The target is the allosteric (dimerisation) domain-containing protein of 2-isopropylmalate synthase LeuA from Alphaproteobacteria.

Target sequence: MDRILREVKDKELDGYSYDGVGASFELLALRQLDRLADYFDVTGYTVNISNDGKGRTLSEASVSLVIDGETVEGKGTGNGPINALDMALRGDLKRYAKTIDTMKLVDFKVRILNTGTEAVTRVTIESVDDSGDSWRTIGVNPNIVVASFEALKDAVVYKLFKDGVSAVPETSS

Starting binder sequence: SNYSREELEEMAKELAEELAEADVDASEINSNPFVQDYLSMKGLSISEQREVLSLAKEILEELKKQQ

Modelled complex:
């Protein structure tokens, strides 16, 4: 209990606000209690934005992660960086596709905050799924891509958690 | 995705206010890659996207004049 309150206060000093982002708050609490499954671990990502000289902009992303001790690398494209990262992450998470394919991102809000000695970017993402659930997640970082990806990861992790998906292979018996 | 005119105007106002807080120049609104994420997530048609971007640019220009 005290660890959760301290972590929330530390996050709020860094620019987080948990008003209206209950999914991220629940994940924070579950992580502090060691009750959140370890679905995947992101080891790296890139985002490239290019223009073809005809006014077309393309966002391309690559995400590397570990699932069940195996390294997986996915790629995606999109109209913008978050869409490209979302596609790359889903490409890595085919193991979870039955669950993840039922969700979509429906809102994206950015706010730049002056907290402490540097400006940070707060990103919130709203997600919905085909069961009619909606949830909001948050990321905070001086870099908007990093903040956005933090919120995106939590959106996916929360979907897996709320649907009761197991992170480890079930032992056959 | 058929939004009403009032809904498109409110989206444009919200977008312009966010871009003003991000210190994004009005001339860059059409090329900003995160604006494209915003429009894509709202599911706007191409004509709706153009309307929202045109209105947001006007609002952003007006917000900057009041400084």
């Amino acid at each position: 209990m005290d660890r959760i309150l301290r972590e929330v206060k530390d996050k709020e000093l860094d620019g987080y606000s948990y008003d209206g982002v209950g999914a991220s708050f629940e994940l924070l609490a579950l992580r502090q209690l060691d009750r959140l499954a370890d679905y995947f671990d992101v080891t790296g990502y890139t985002v490239n934005i290019s223009n073809d000289g005809k006014g077309r902009t393309l966002s391309e992303a690559s995400v590397s992660l570990v699932i069940d001790g195996e390294t997986v690398e996915g790629k995606g494209t999109g109209n913008g960086p978050i869409n490209a990262l979302d596609m790359a992450l889903r490409g890595d998470l085919k193991r979870y596709a039955k669950t993840i394919d039922t969700m979509k991102l429906v809102d994206f809000k950015v706010r730049i905050l002056n907290t402490g000695t540097e400006a940070v970017t707060r990103v919130t993402i709203e997600s919905v799924d085909d069961s009619g659930d909606s949830w909001r997640t948050i990321g905070v970082n001086p870099n908007i891509v990093v903040a956005s990806f933090e919120a995106l990861k939590d959106a996916v992790v929360y979907k897996l958690f709320k649907d009761g998906v197991s992170a480890v292979p079930e032992t056959s018996s | 995705s058929n939004y009403s005119r009032e809904e498109l105007e409110e989206m444009a106002k919200e977008l312009a206010e966010e871009l003003a807080e991000a210190d994004v120049d009005a001339s860059e609104i059409n090329s900003n890659p995160f604006v494209q994420d915003y429009l894509s997530m709202k599911g706007l048609s191409i004509s709706e996207q153009r309307e929202v971007l045109s209105l947001a640019k006007e609002i952003l220009e007006e917000l900057k004049k009041q400084q």

All structures and outcomes here are computed predictions, with no measurement behind them.

Mutant D23G/M41I. Predicted outcome: gain of affinity. The starting binder has no reliable placement on the target, but the mutant does. Its I41, on helix 3, rests against the target strand at L105, V106, D107 and F108, while G23, in a loop, makes no lasting contact. A branched hydrophobic anchor is a plausible explanation, though neither mutation is tested alone. This becomes the template.

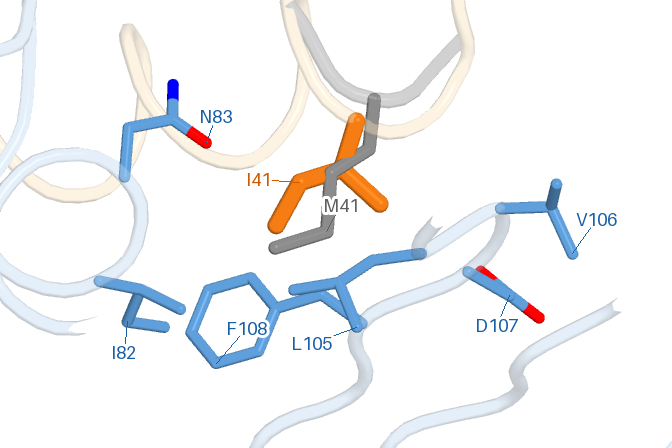
M41I beside target L105, V106, D107 and F108, with the old side chain in gray, the new one in orange and target residues in blue. Here and below, any dashes link polar atoms that lie close in one sampled model; the text counts only contacts that most of the models share.

It would seem that D37S/K42F leaves predicted affinity much lower. In the template, D37 on helix 3 lies against target G80, P81, I82 and F108, and hydrogen bonds to the backbone of I82 and N83 and to the N83 side chain. Binder K42 forms a salt bridge with target D107. The mutant gives up both charges and cannot be placed with confidence. Either loss could be responsible.

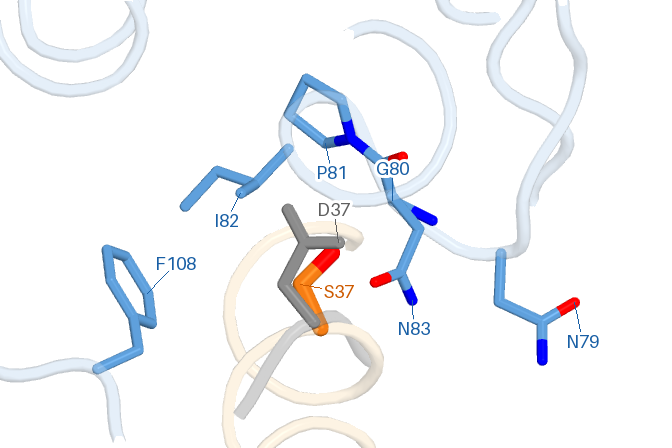
D37S overlaid on the template's pose, near target G80, P81, I82 and N83.

Swapping in N30E is expected to make a stronger binder. Position 30, on helix 2, only grazes target G55 as either asparagine or glutamate, so the contacts do not explain the gain. The template takes on E30.

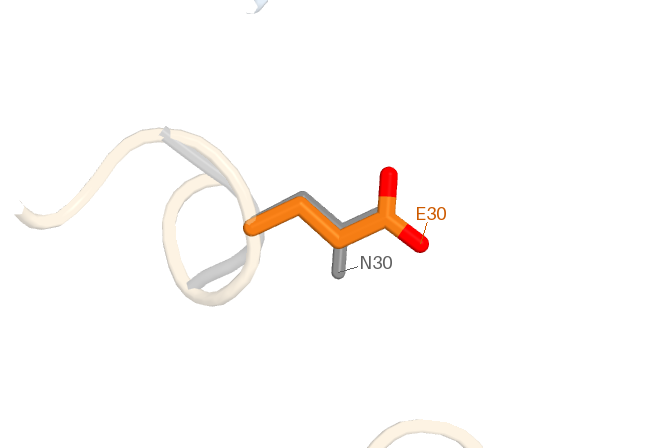
N30E, with no target residue near enough to draw.

Mutant I41A. Predicted outcome: a large loss of affinity. I41 covers the target strand from L105 to F108, and with alanine there is no dependable binding mode. A single methyl group probably leaves too much of that surface unfilled.

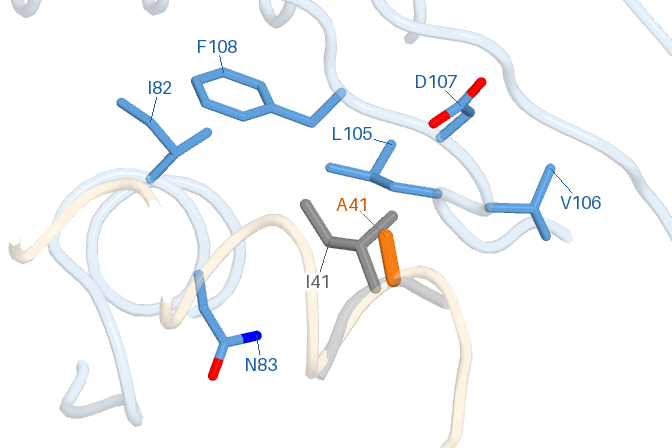
I41A facing target L105, V106, D107 and F108.

It would seem that I29V leaves predicted affinity about where it was. Neither side chain at this helix 2 position keeps contact with the target, and removing one carbon appears to be tolerated. The template retains I29.

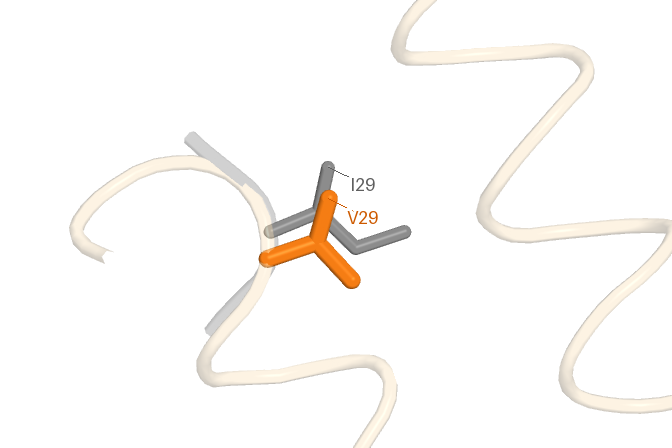
I29V, with no target residue within drawing range.

Swapping in I41L is predicted to make a much weaker binder. The packing against target L105 to F108 gives way to an uncertain placement. Leucine matches isoleucine in size and is similarly hydrophobic, but branches one carbon further from the backbone. Together with the alanine result, this suggests that the site needs a particular shape as well as bulk.

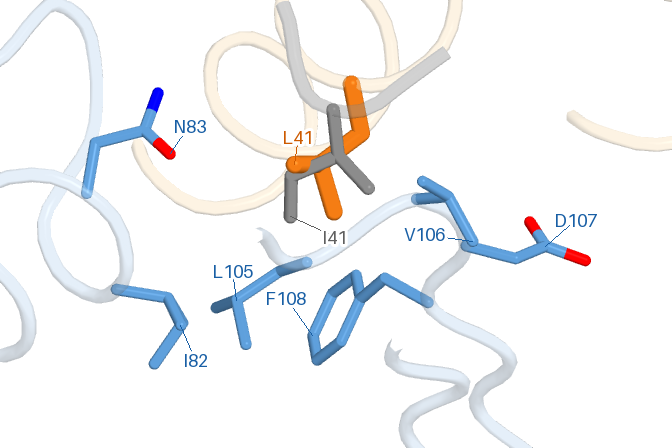
I41L facing target L105, V106, D107 and F108.

Mutant I46E/R50E. Predicted outcome: gain of affinity. Both positions lie on helix 4 and have no sustained contact with the target before or after. Elsewhere, binder F34 picks up packing against target V145. The extra negative charge may act indirectly, but the cause is unclear and the two effects cannot be separated. Both mutations enter the template.

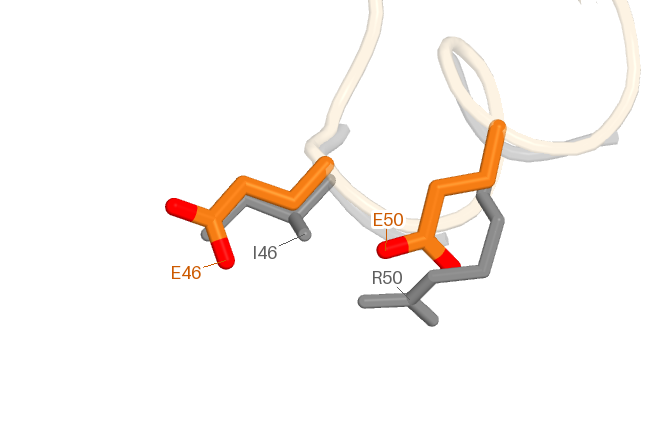
I46E/R50E, with no target residue close enough to show.

It would seem that A22Q leaves predicted affinity far lower. On helix 1, A22 only brushes target I112, whereas glutamine packs against it. Binder E18 also reaches I112, and D37 gains a hydrogen bond to target N83. However, binder F34 loses target F108, and binder K42 comes close to the like charge of target K109. The lost aromatic packing and the repulsion may outweigh the new contacts. The template stays as it is.

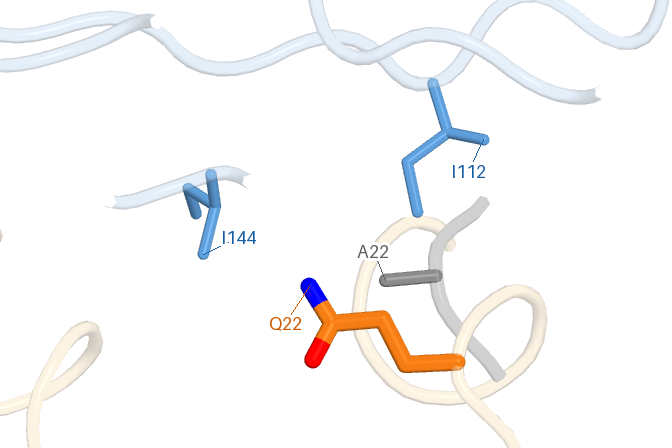
A22Q near target I112 and I144.

Swapping in D37E/S40Y is expected to make a far weaker binder. In the template, D37 hydrogen bonds to the backbone of target I82 and N83, and S40, about a turn along helix 3, hydrogen bonds to N83. The mutant has no trustworthy placement. Glutamate keeps the charge but may overshoot the backbone, and tyrosine may crowd the space that serine fits. Their separate costs are unknown.

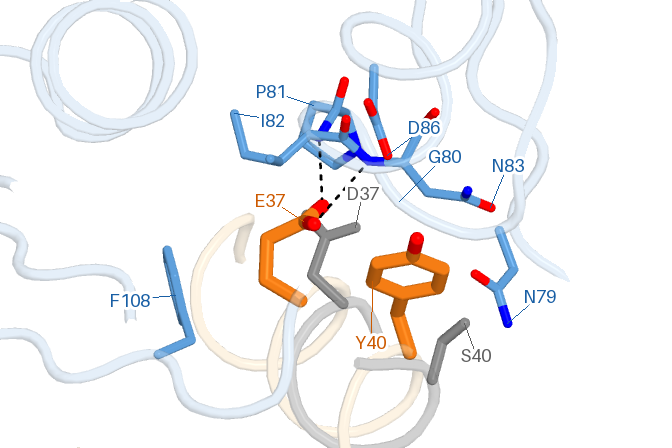
D37E/S40Y near target G80, P81, I82, N83 and D86.

Mutant E18N/E30R. Predicted outcome: a large loss of affinity. On helix 1, E18 packs against target V110. Asparagine instead lies against R111 and I112 and hydrogen bonds to the backbone of V110 and I112, with the binder in a different pose. Position 30 holds no contact with either charge. The new hydrogen bonds evidently do not compensate, though either mutation could cause the loss.

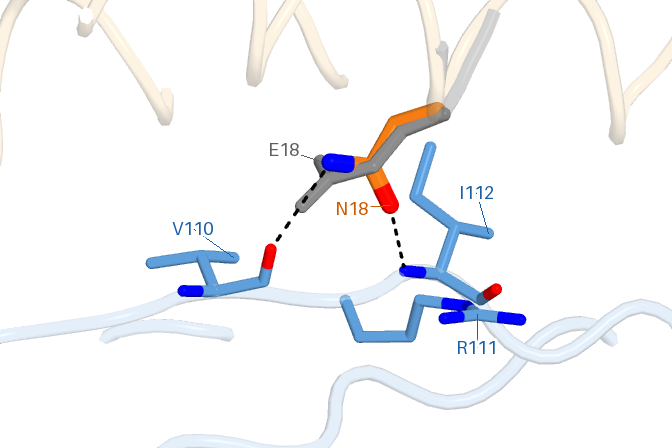
E18N near target V110, R111 and I112, with the template overlaid on the new pose.

It would seem that E18S leaves predicted affinity much lower. Serine trades the contact with target V110 for packing against R111 and I112 and a hydrogen bond to the I112 backbone. The binder again sits differently. A change at position 18 is thus enough on its own, which suggests that glutamate helps hold helix 1 in register along the target strand.

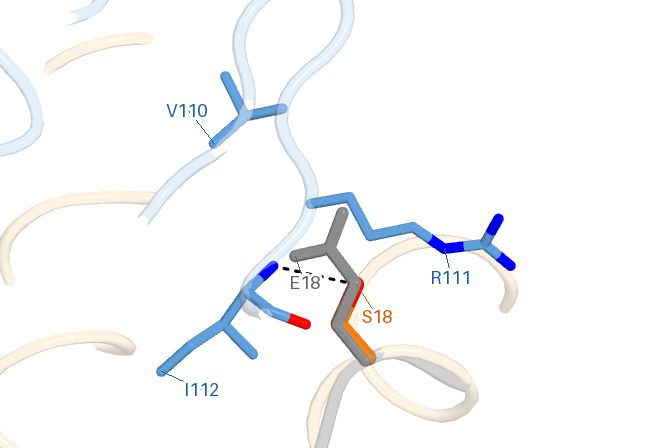
E18S near target V110, R111 and I112, with the template overlaid on the new pose.

Swapping in E18S/E21D is predicted to make a much weaker binder. E21, on helix 1, packs against target R111 and I112, forms a salt bridge with R111 and hydrogen bonds to the I112 backbone. The shorter aspartate keeps only the salt bridge, while binder S18 touches R111 and bonds to the I112 backbone in an altered pose. Since E18S is already damaging alone, the cost of E21D cannot be read here.

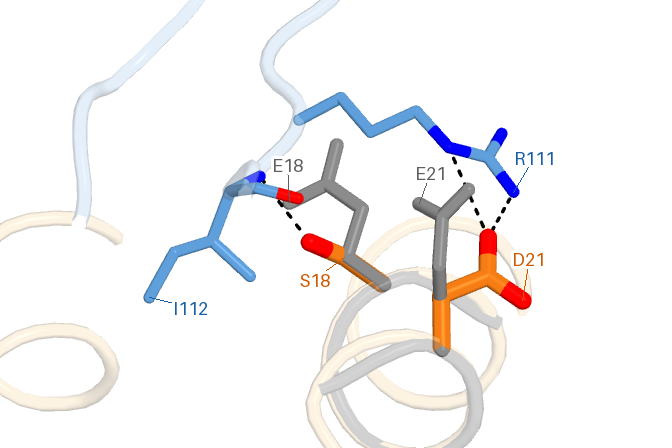
E18S/E21D near target R111 and I112, with the template overlaid on the new pose.

Mutant A22Q/L44F. Predicted outcome: gain of affinity. Q22 again packs against target I112, which alanine hardly reaches. Loop position 44 stays off the target as either leucine or phenylalanine. Binder E18 gains a hydrogen bond to the target V110 backbone, and D37 gains one to N83 while losing contact with F108. A22Q alone fares badly on the same template, so L44F makes the difference in this pairing, perhaps by adjusting the binder's own packing. L44F is not tested alone. Both mutations join the template.

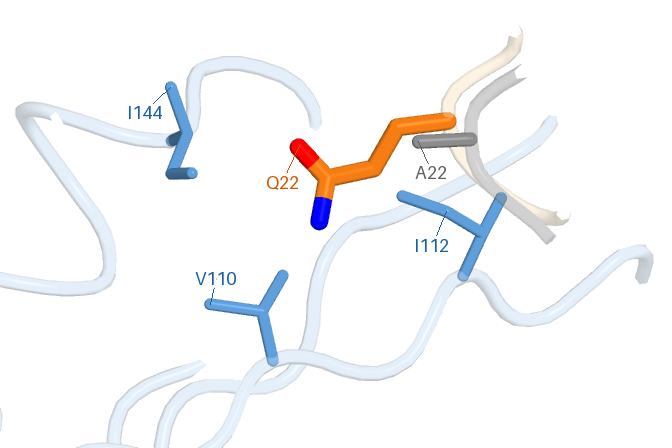
A22Q near target V110, I112 and I144.

It would seem that Q36Y/K42N leaves predicted affinity far lower. On helix 3, Q36 rests on target N79, whereas tyrosine meets T57. N42 only skims target V106 to F108 and cannot replace the lysine's salt bridge with D107. The pose shifts, and the binder loses the E14 salt bridge to target K109, the E21 bond to the I112 backbone and the F34 contact with P81. The missing positive charge is a reasonable suspect, but the tyrosine may also contribute.

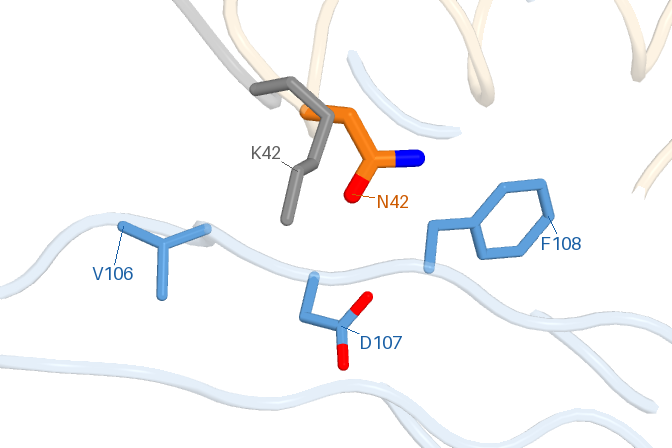
K42N near target V106, D107 and F108.

Swapping in P33Y is expected to make a much weaker binder. Both proline and tyrosine at this helix 3 position pack against target I49 and P81, and further away binder E21 loses its packing against target R111. These contacts hardly account for so large a drop. Proline's compact ring or its constraint on the backbone may be what matters.

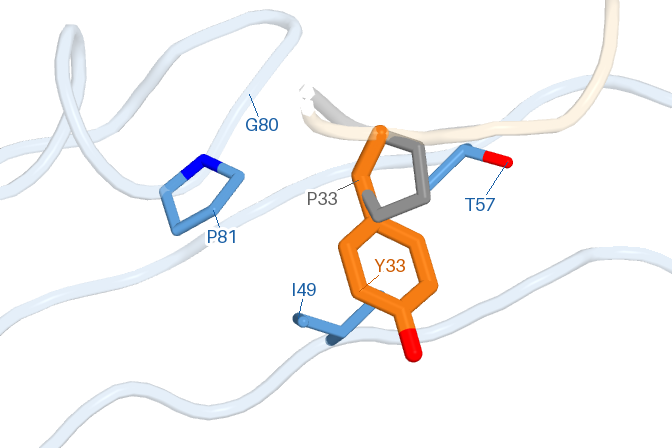
P33Y near target I49, T57, G80 and P81.

Mutant E21A. Predicted outcome: loss of affinity. Alanine gives up the salt bridge with target R111 and the hydrogen bond to the I112 backbone, leaving only a faint touch on I112. Binder E18 moves against R111 but loses its bond to the V110 backbone, and binder D37 regains target F108. The added packing apparently does not replace the lost polar contacts.

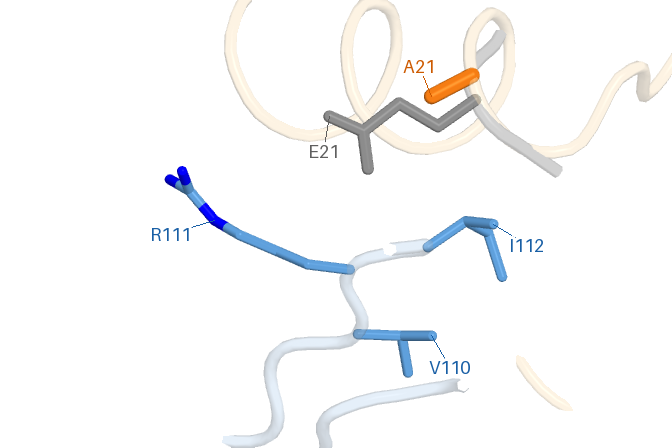
E21A near target V110, R111 and I112.

It would seem that E21Y/D37T leaves predicted affinity much lower. The mutant removes the carboxylate that pairs with target R111 and the one that bonds to target I82 and N83, and no convincing placement remains. Threonine offers a hydroxyl but probably cannot reproduce the aspartate's hydrogen bonds. The tyrosine's share of the damage is unknown.

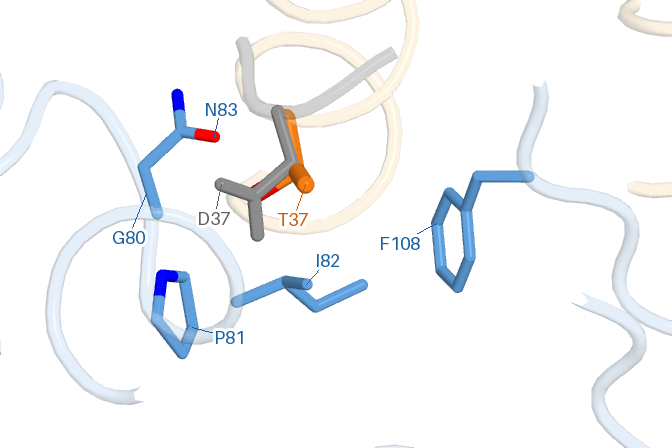
D37T overlaid on the template's pose, near target G80, P81, I82 and N83.

Swapping in E18Y/E21D is predicted to make a weaker binder. Y18 packs against target V110, I112 and I144 but lacks the glutamate's bond to the V110 backbone. D21 touches I112 without the backbone bond or the R111 salt bridge. Binder E14 exchanges its salt bridge with target K109 for packing against K109 and V110 and a bond to the V110 backbone. Binder Q22 loses target I112, and F34 loses F108. The ring's wider coverage seems insufficient to offset these losses.

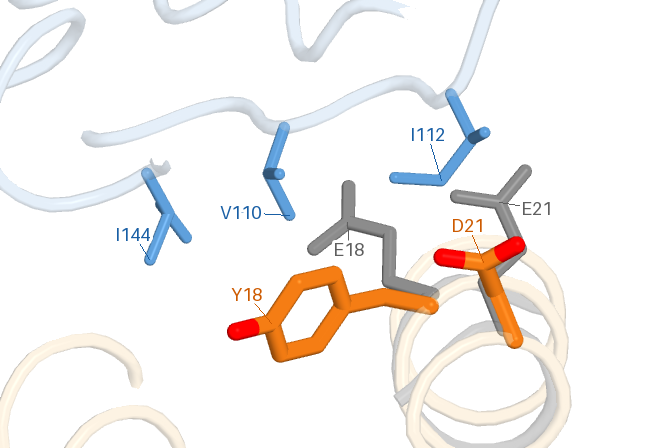
E18Y/E21D near target V110, I112 and I144, with the template overlaid on the new pose.

Mutant E21D/D37A. Predicted outcome: a large loss of affinity. Position 21 loses reach toward target R111 and I112, and alanine at 37 has no side chain hydrogen bonds to offer target I82 and N83. The binder cannot be placed reliably. Other mutants with D21 still find a pose, whereas none lacking D37 does, which points toward D37A without isolating it.

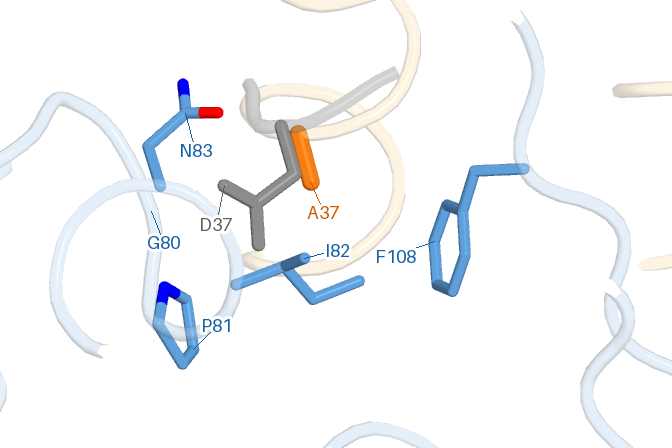
D37A overlaid on the template's pose, near target G80, P81, I82 and N83.

The best design is the template carrying A22Q/D23G/N30E/M41I/L44F/I46E/R50E. It is predicted to bind far better than the starting binder, with a confidently modelled interface.

Final binder sequence: SNYSREELEEMAKELAEELAEQGVDASEIESNPFVQDYLSIKGFSESEQEEVLSLAKEILEELKKQQ

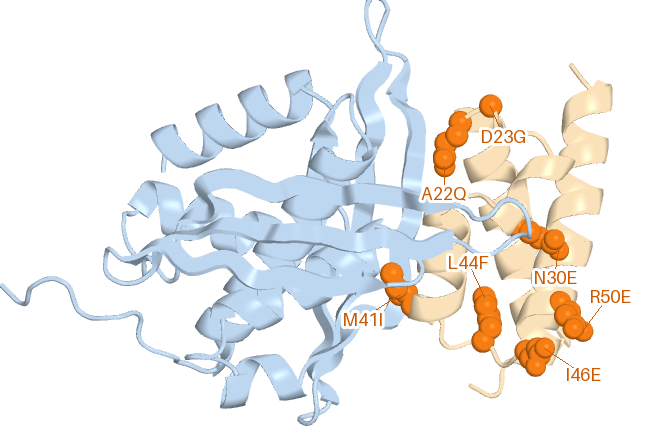
The final complex, with the target in pale blue, the binder in pale orange and the mutated side chains as orange spheres.

The predictions favor a binder that grips this target with helices 1 and 3. On helix 3, they favor isoleucine at 41 against target L105 to F108, where both alanine and leucine fare badly. They favor a short carboxylate at 37 for target I82 and N83, although every replacement there comes with a second mutation. P33 suits target I49 and P81 better than a bulky tyrosine does. F34, which is never varied, covers the hydrophobic patch of target P81, I82, F108, I144 and V145. Binder Q36 on target N79, the small polar S40 on N83 and the positive K42 on D107 complete this helix, each changed only in double mutants.

On helix 1, the predictions favor long acidic side chains along the target strand: binder E14 for K109, E18 for the V110 backbone, and E21 for R111 and the I112 backbone. Q22 adds packing against target I112, but is favored only alongside F44. That residue, like G23, E30, E46 and E50, comes with a predicted gain despite having no lasting target contact.

The changes to avoid are those that shorten or neutralize the interface glutamates, replace D37, reshape I41 or put aromatic rings in place of the proline and polar contacts. Added contacts alone are a poor guide, since several mutants gain them and are still predicted to bind less well.